# Side chain by side chain: a minibinder for an HxlR family regulator

The target is an HxlR family transcriptional regulator.

Target sequence: MNVSEQPQHKLQPSRAARAKNPRPCSIADALSVVGEKYSLLVLREVFFGVHRFDAIAKNIGAPRDILTTRLRTLVEAGVLERTLYSDRPARYEYRATPAGQELRPVLLMLMNWGDRHLAEVPPTVWRHKCGADLDPAVTCRDCGEEVHRADLAVRFAVPDWSEQGRRDDRRV

Starting minibinder: SQEEFDEIIGDLFELLVNKEEEVKGMTFDELKAFIKELGEEDFSGDLTEAAEDLAGDMKRFLASR

Folding the sequences together gives this model.
């Protein structure tokens, strides 16, 4: 009762690398807008009040072709708006939309992480109106407590997913 | 001033991008000449180095599309 031909059984390098349906994730959606090199640094400059193409390019060290692409993506996604401020020649400024302004806390938290883990001395220090050098935290608006993993529970809006991965629905 | 010149160069590159369809078939030398002509409307100095730099940047932009 022997099969004259057996399928060639090879270990696949990674099952995760072959998944066709990656985890649904709003972080991934945000990265499609701000995840390219320079994109968040463009926002940093705009938040500092640097609104002109040449000054942004100089301050972030981006080639003009790359900066153009980043600005176009941010404008098309509604994070920045491009505003005509002179008409001969046409001259534009880039400013954050209300949706774009909501990324300011994200940059502050990213800066804090970079200061704590990558810098010897923080190169930029914000002062809060309370008088302290800013030490930003993520808090729950309902209770005011800092967010820690041990205090969280998760629910998945897509029932095929758990913390560990996608469920195998062939056995259900 | 250098700041004013830098602003003009940035503005000129953005104008080139707005004219993408007009310039996409140009050779490098044609593009340099086009940039110099555009820049002469707002700057009377020598644009030769700037036009070469902008043409290079524009060619890279066009190639990435």
């Amino acid at each position: 009762m022997n099969v004259s031909e057996q399928p060639q059984h090879k270990l696949q390098p990674s099952r995760a690398a072959r998944a066709k349906n990656p985890r649904p994730c709003s972080i991934a959606d945000a990265l499609s807008v701000v995840g390219e090199k320079y994109s968040l640094l463009v926002l940093r400059e705009v938040f500092f009040g640097v609104h002109r193409f040449d000054a942004i390019a100089k301050n972030i060290g981006a080639p003009r072709d790359i900066l153009t692409t980043r600005l176009r993506t941010l404008v098309e996604a509604g994070v920045l708006e491009r505003t005509l401020y002179s008409d001969r020649p046409a001259r534009y400024e880039y400013r954050a939309t209300p949706a774009g302004q909501e990324l300011r806390p994200v940059l502050l938290m990213l800066m804090n992480w970079g200061d704590r883990h990558l810098a010897e001395v923080p190169p930029t220090v914000w002062r809060h109106k309370c008088g302290a050098d800013l030490d930003p935290a993520v808090t729950c608006r309902d209770c005011g407590e800092e967010v820690h993993r041990a205090d969280l529970a998760v629910r998945f809006a897509v029932p095929d997913w758990s913390e560990q991965g996608r469920r195998d629905d062939r056995r259900v | 001033s250098q700041e004013e010149f830098d602003e003009i160069i940035g503005d000129l590159f953005e104008l080139l991008v707005n004219k993408e369809e007009e310039v996409k078939g140009m050779t490098f030398d044609e593009l340099k000449a086009f940039i110099k002509e555009l820049g002469e409307e707002d700057f009377s100095g020598d644009l030769t180095e700037a036009a070469e730099d902008l043409a290079g940047d524009m060619k890279r932009f066009l190639a990435s599309r």

Every structure and effect on binding here is a prediction model's presumably reasonable guess, and nothing has been measured.

## Helices 1 and 3, around the target's Phe53 and Arg64

With the binder's glycine 10 changed to serine, is binding tightened or loosened? Loosened, by the look of the prediction. Gly10, in helix 1, only grazes the target's Phe53 and Asp54. Serine settles against Asp54, and the binder's Asp6 gains packing with target Lys58, but its Glu14 stops resting on target Tyr94. Even a small side chain here may shift how the helix sits.

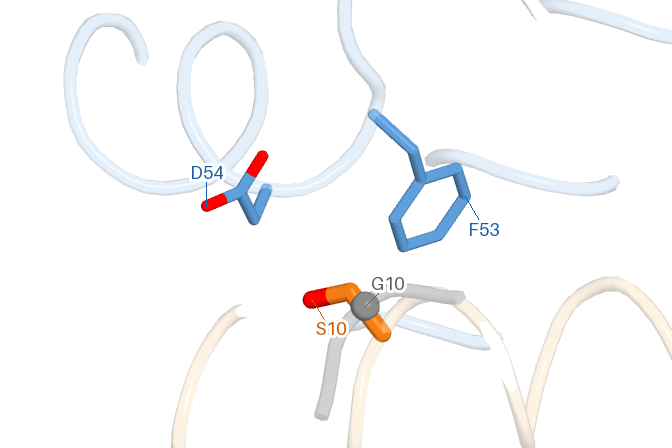
Glycine 10 to serine, with the old residue in gray, the new one in orange and the target's Phe53 and Asp54 in blue. The close-ups each come from a single predicted structure, whose polar contacts are dashed; only those that persist from model to model count as bonds in the text.

Could glutamate 14 to aspartate give the binder a tighter hold? No, the predicted hold is far looser. Glu14, in helix 1, lies against the target's Phe53 and Tyr94 and hydrogen-bonds to the latter. With aspartate, the binder cannot be placed reliably. The charge is unchanged, so the shorter reach is the likely problem.

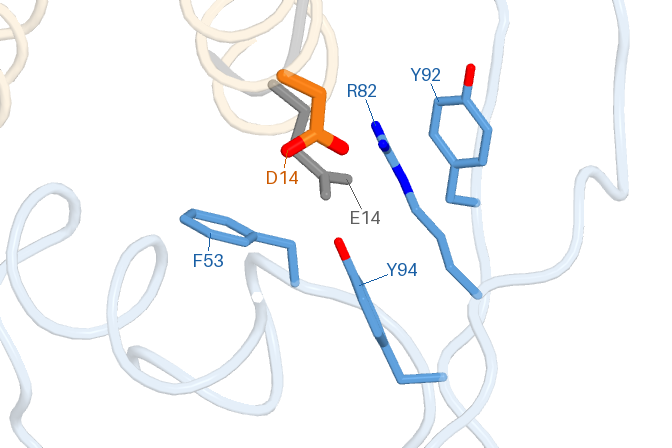
Glutamate 14 to aspartate, overlaid on the parent's pose, with target Phe53, Arg82, Tyr92 and Tyr94.

Will the target be bound less tightly after binder aspartate 57 becomes proline? Yes, much less tightly, as modelled. Asp57, in helix 3, leans on the target's Arg64 and forms a salt bridge with it, despite the like charge of target Asp65 nearby. The variant has no dependable binding arrangement. Proline removes the charge and probably distorts the helix too.

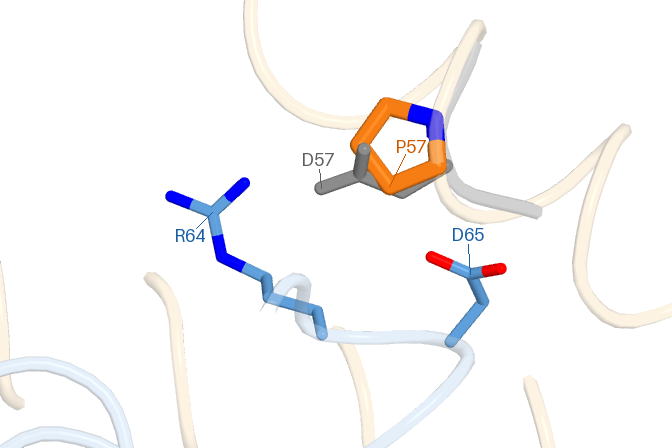
Aspartate 57 to proline, overlaid on the parent's pose, with target Arg64 and Asp65.

Would glutamate 14 to phenylalanine help or hurt the interaction? It is predicted to hurt badly. A ring might seem a natural partner for the target's Phe53 and Tyr94, but it cannot replace glutamate's hydrogen bond, and no convincing complex emerges. This aromatic patch appears to need a polar partner.

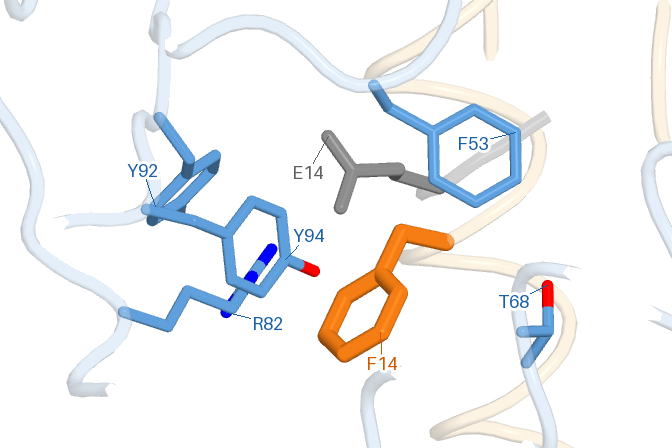
Glutamate 14 to phenylalanine, among target Phe53, Thr68, Arg82, Tyr92 and Tyr94.

Does glycine 10 to methionine tighten binding or loosen it? It loosens predicted binding severely. Where glycine let the helix skim the target's Phe53 and Asp54, methionine leaves the binder's position uncertain. Alongside the milder setback with serine, this suggests there is little room for a side chain.

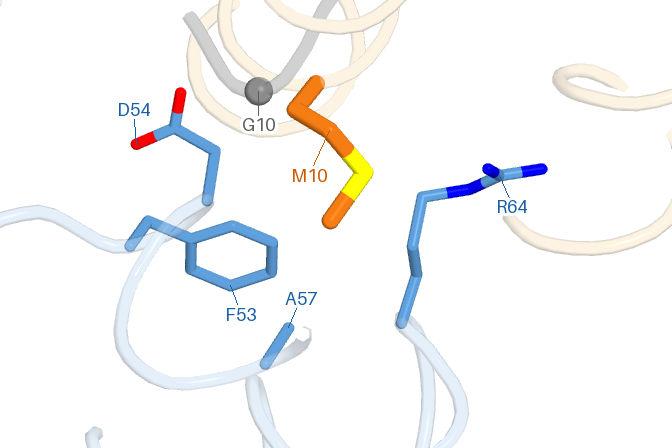
Glycine 10 to methionine, near target Phe53, Asp54, Ala57 and Arg64.

## Toward the target's Arg72 and Pro89

Could glutamate 20 to tyrosine strengthen the binder's grip? No, the computed grip is much weaker. Glu20, in helix 1, makes only glancing contact with the target's Arg72, yet the variant cannot be positioned with confidence. Losing a negative charge near arginine may matter, though so faint a contact hardly explains the size of the drop.

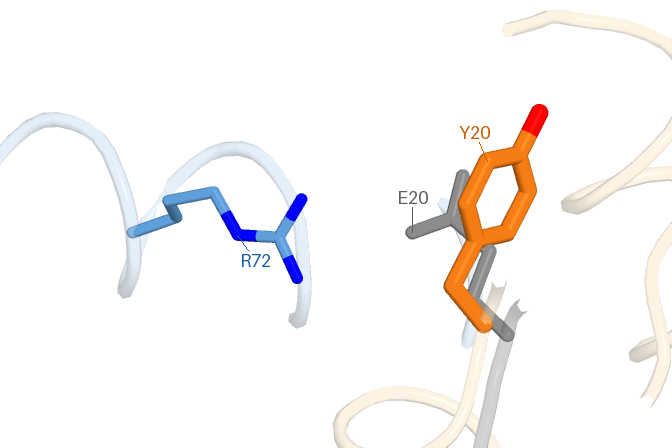
Glutamate 20 to tyrosine, overlaid on the parent's pose, with target Arg72.

Will binding be weaker after aspartate 42 to tyrosine? No, it is predicted to be stronger. Both side chains reach from the binder's helix 2 to rest on Pro89, in a target loop. Aromatic rings often stack well on proline, so tyrosine plausibly makes more of the same contact. Tyr42 joins the parent sequence, on which the next step builds.

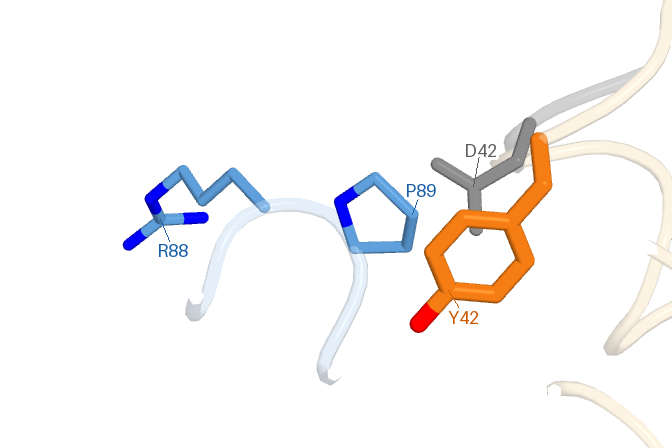
Aspartate 42 to tyrosine, beside target Arg88 and Pro89.

## Along the binding face of helix 1

Would glutamate 14 to alanine help or hurt this new parent? It hurts greatly in the prediction. Glu14 now sits against the target's Phe53 and Tyr92, forms a salt bridge with Arg82 and hydrogen-bonds to Tyr94. Alanine's methyl group can make neither polar link, which may be why no reliable complex appears.

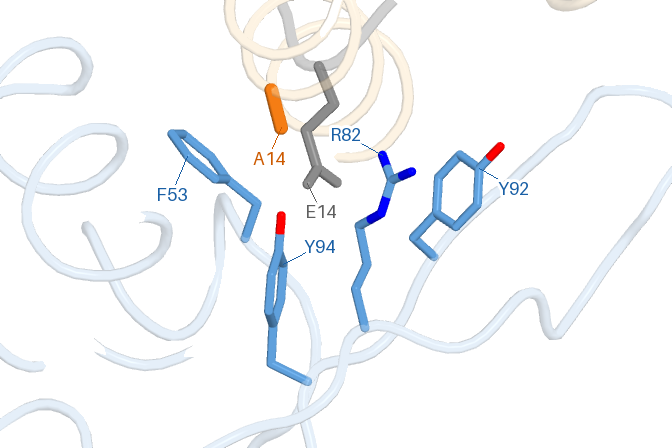
Glutamate 14 to alanine, with target Phe53, Arg82, Tyr92 and Tyr94.

With aspartate 11 changed to phenylalanine, is binding tighter or looser? Far looser, the model suggests. The binder's Asp11 pairs with two target arginines, Arg52 and Arg91, whereas phenylalanine lies against the target's Pro89 and Ala90. The binder's Asn18 also loses its hydrogen bonds to target Arg82 and Tyr92, and its Glu20 loses a salt bridge to target Arg72. The new packing seems a poor trade for those polar links.

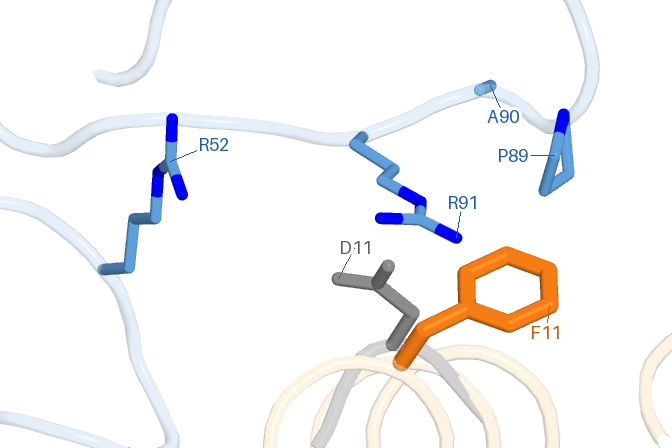
Aspartate 11 to phenylalanine, with target Arg52, Pro89, Ala90 and Arg91.

Could glutamate 20 to tyrosine give a tighter hold now that Tyr42 is present? No, the expected hold is again far looser. In this parent sequence, Glu20 forms a salt bridge with the target's Arg72, while the variant has no trustworthy placement. That bridge adds weight to the idea that the negative charge matters.

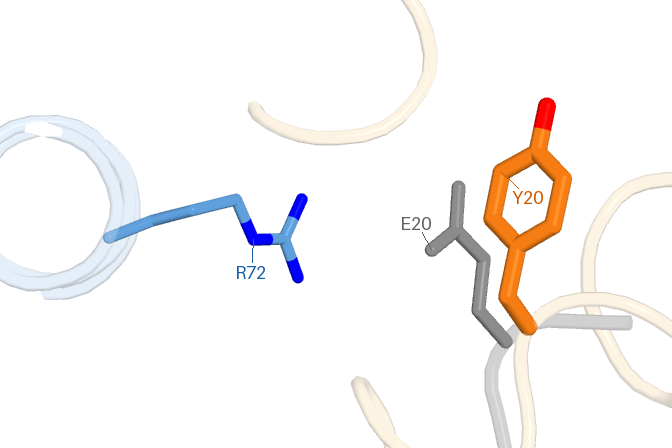
Glutamate 20 to tyrosine, next to target Arg72.

Will the target be held less tightly after binder aspartate 6 becomes valine? Yes, far less tightly, by the prediction. Asp6 makes a salt bridge with the target's Lys58, and valine instead touches the target's Asp54. A nonpolar group beside an acid presumably offers little in exchange for a matched pair of charges.

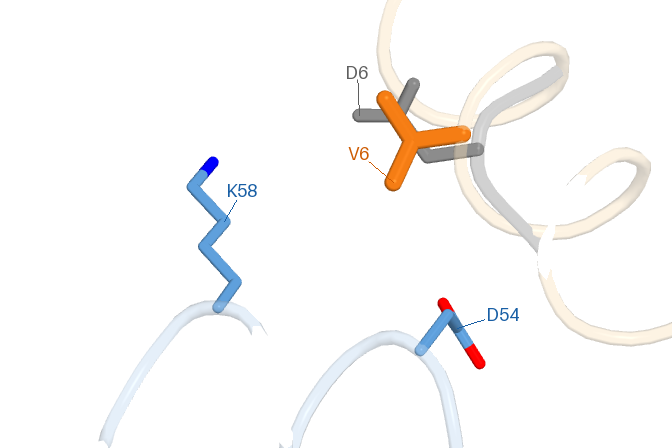
Aspartate 6 to valine, with target Asp54 and Lys58.

Would glutamate 14 to glutamine help or hurt? This modest mutation is predicted to hurt a great deal. Glutamine keeps the contact with the target's Phe53 and the hydrogen bond to Tyr94, but gives up the Tyr92 packing and the Arg82 salt bridge. The binder's Asp11 also loses its bridge to target Arg52. Because glutamine is nearly the same shape as glutamate, this step points to the charge itself.

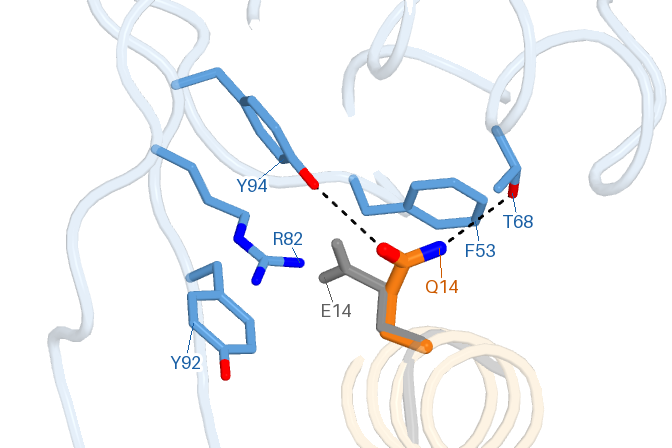
Glutamate 14 to glutamine, among target Phe53, Thr68, Arg82, Tyr92 and Tyr94.

Is binding tightened or loosened by glutamate 14 to proline? Sharply loosened, according to the model, which finds no convincing way to seat the binder. Proline cannot reproduce glutamate's links to the target's Arg82 and Tyr94, and it may also bend helix 1.

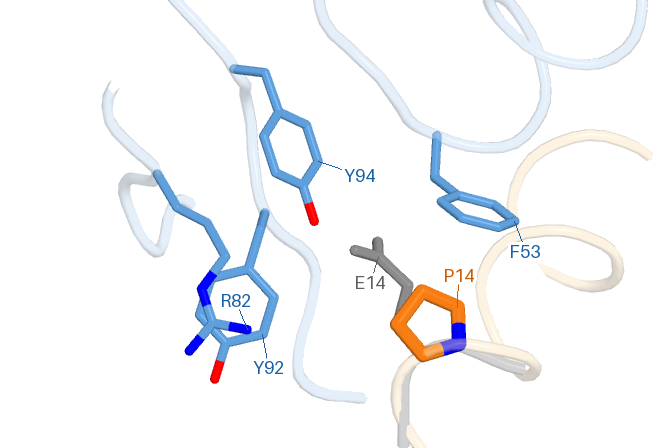
Glutamate 14 to proline, with target Phe53, Arg82, Tyr92 and Tyr94.

Could phenylalanine 13 to alanine firm up the binder's hold? No, the modelled hold is much weaker. Phe13 nestles against the target's Phe53 and Arg64, and with alanine the bound arrangement becomes uncertain. The ring probably supplies a broad surface for both neighbours that a methyl group cannot match.

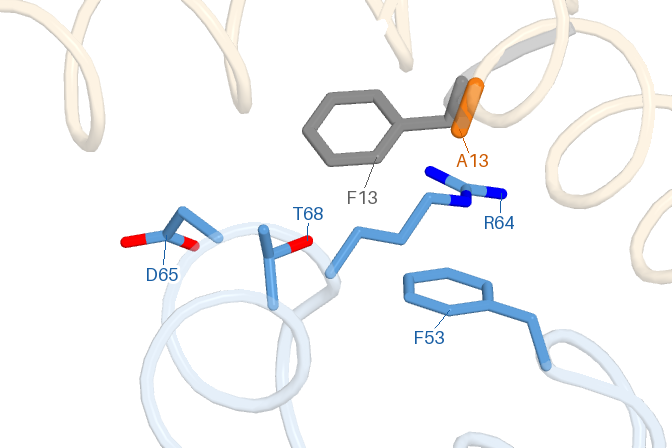
Phenylalanine 13 to alanine, overlaid on the parent's pose, with target Phe53, Arg64, Asp65 and Thr68.

Will binding weaken after glutamate 14 to methionine? Yes, predicted binding falls steeply. Methionine still reaches the target's Phe53, but the contacts with Arg82, Tyr92 and Tyr94 are gone. Length and flexibility apparently do not suffice without the acidic tip.

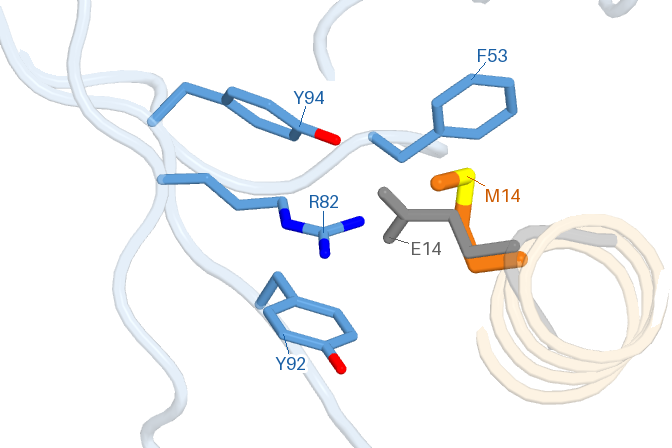
Glutamate 14 to methionine, with target Phe53, Arg82, Tyr92 and Tyr94.

## Helix 3 and the binder's tail

Would changing the binder's aspartate 53 to glutamate help or hurt the interaction? It is predicted to help. Asp53, in helix 3, only brushes the target's Arg64, while glutamate forms a salt bridge with it. The extra methylene seems to bring the same charge within reach. Glu53 is carried forward alongside Tyr42.

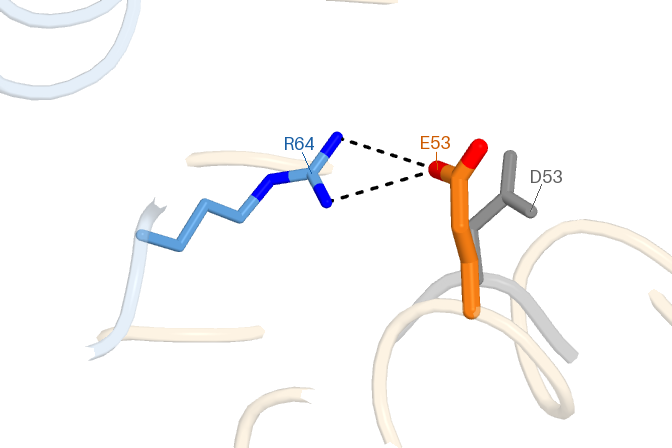
Aspartate 53 to glutamate, beside target Arg64.

With the binder's arginine 65 changed to glutamine, is binding tightened or loosened? Tightened, going by the prediction. At the end of the chain, Arg65 puts a positive charge close to the target's Arg72. Glutamine hydrogen-bonds to that arginine instead, so a likely repulsion becomes an attraction. Gln65 enters the parent sequence.

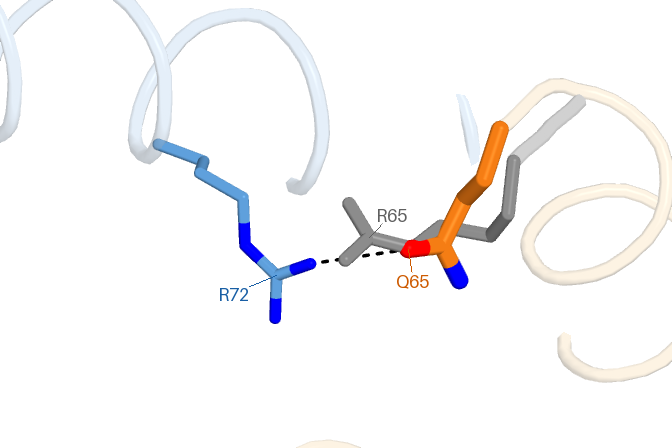
Arginine 65 to glutamine, beside target Arg72.

## Elsewhere on helices 1 and 2

Could isoleucine 8 to alanine give the binder a tighter hold? No, the predicted hold stays similar. Neither side chain at this helix 1 position touches the target consistently. The binder's Tyr42 picks up a hydrogen bond to the backbone of target Ala90, without evident benefit, and the parent sequence keeps Ile8.

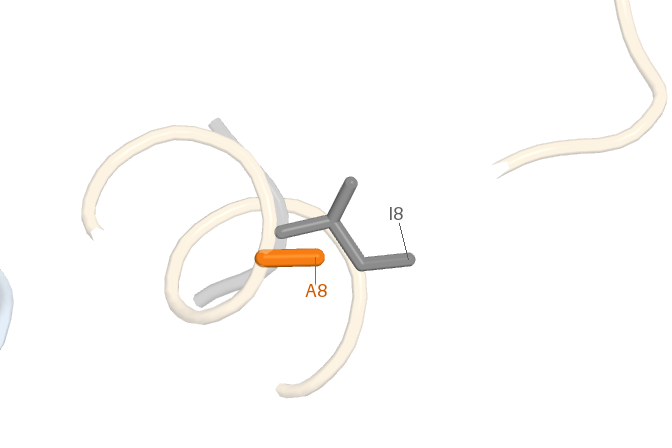
Isoleucine 8 to alanine, with no target residue close enough to draw.

Will the target be bound less tightly after binder lysine 36 becomes isoleucine? No, about equally tightly, as computed. This helix 2 position makes no lasting contact with the target before or after, which probably explains the indifference. The parent sequence keeps Lys36.

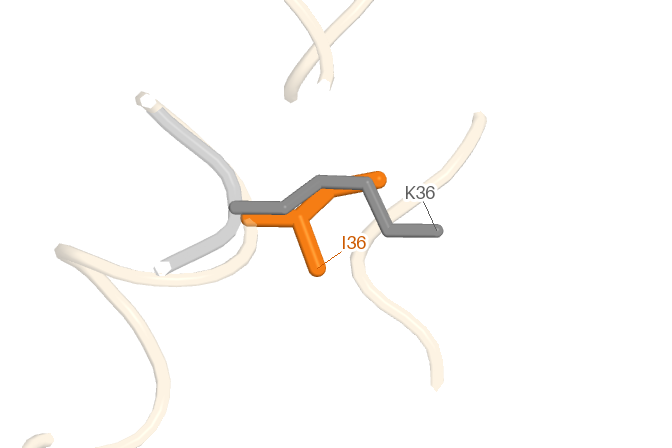
Lysine 36 to isoleucine, with no target residue near enough to show.

## The interface as a whole

The best design of the series combines aspartate 42 to tyrosine, aspartate 53 to glutamate and arginine 65 to glutamine. It is predicted to bind far better than the starting sequence, and its interface is modelled with confidence.

Final minibinder: SQEEFDEIIGDLFELLVNKEEEVKGMTFDELKAFIKELGEEYFSGDLTEAAEELAGDMKRFLASQ

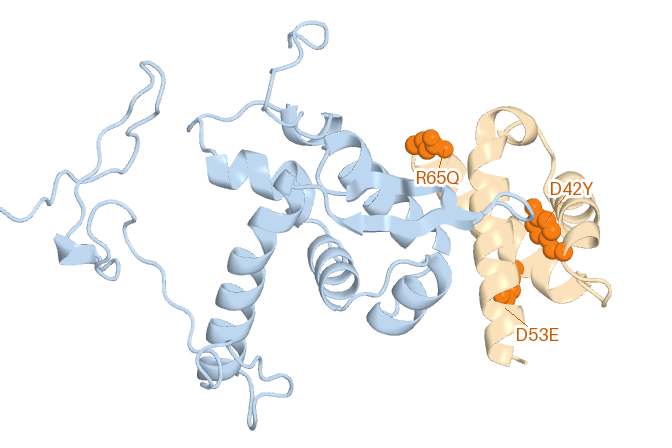
The final complex, with the target in pale blue, the binder in pale orange and the side chains that differ from the start as orange spheres.

The predictions favor a binder that meets this target's arginines with acidic side chains, arranged around a few nonpolar contacts. On helix 1, position 14 calls for glutamate, which has both the reach and the charge to engage the target's Arg82 and Tyr94. Asp11 pairs with target Arg52 and Arg91, Glu20 pairs with target Arg72, and Phe13 covers target Phe53 and Arg64. Aspartate is also favored over valine at position 6, although its salt bridge is not among the final contacts.

Beyond helix 1, the predictions prefer tyrosine at 42 against the target's Pro89, glutamate at 53 and aspartate at 57 for its Arg64, and neutral, polar glutamine at 65 beside its Arg72. The binder's Glu7, Val17, Asn18, Leu54, Arg60 and Phe61 also line the interface, but no step tests them.

The changes to avoid, as modelled, are adding a side chain at Gly10, trimming away the Phe13 ring, putting proline in the contact helices, trading salt-bridging acids for uncharged residues, and placing a positive charge next to the target's Arg72.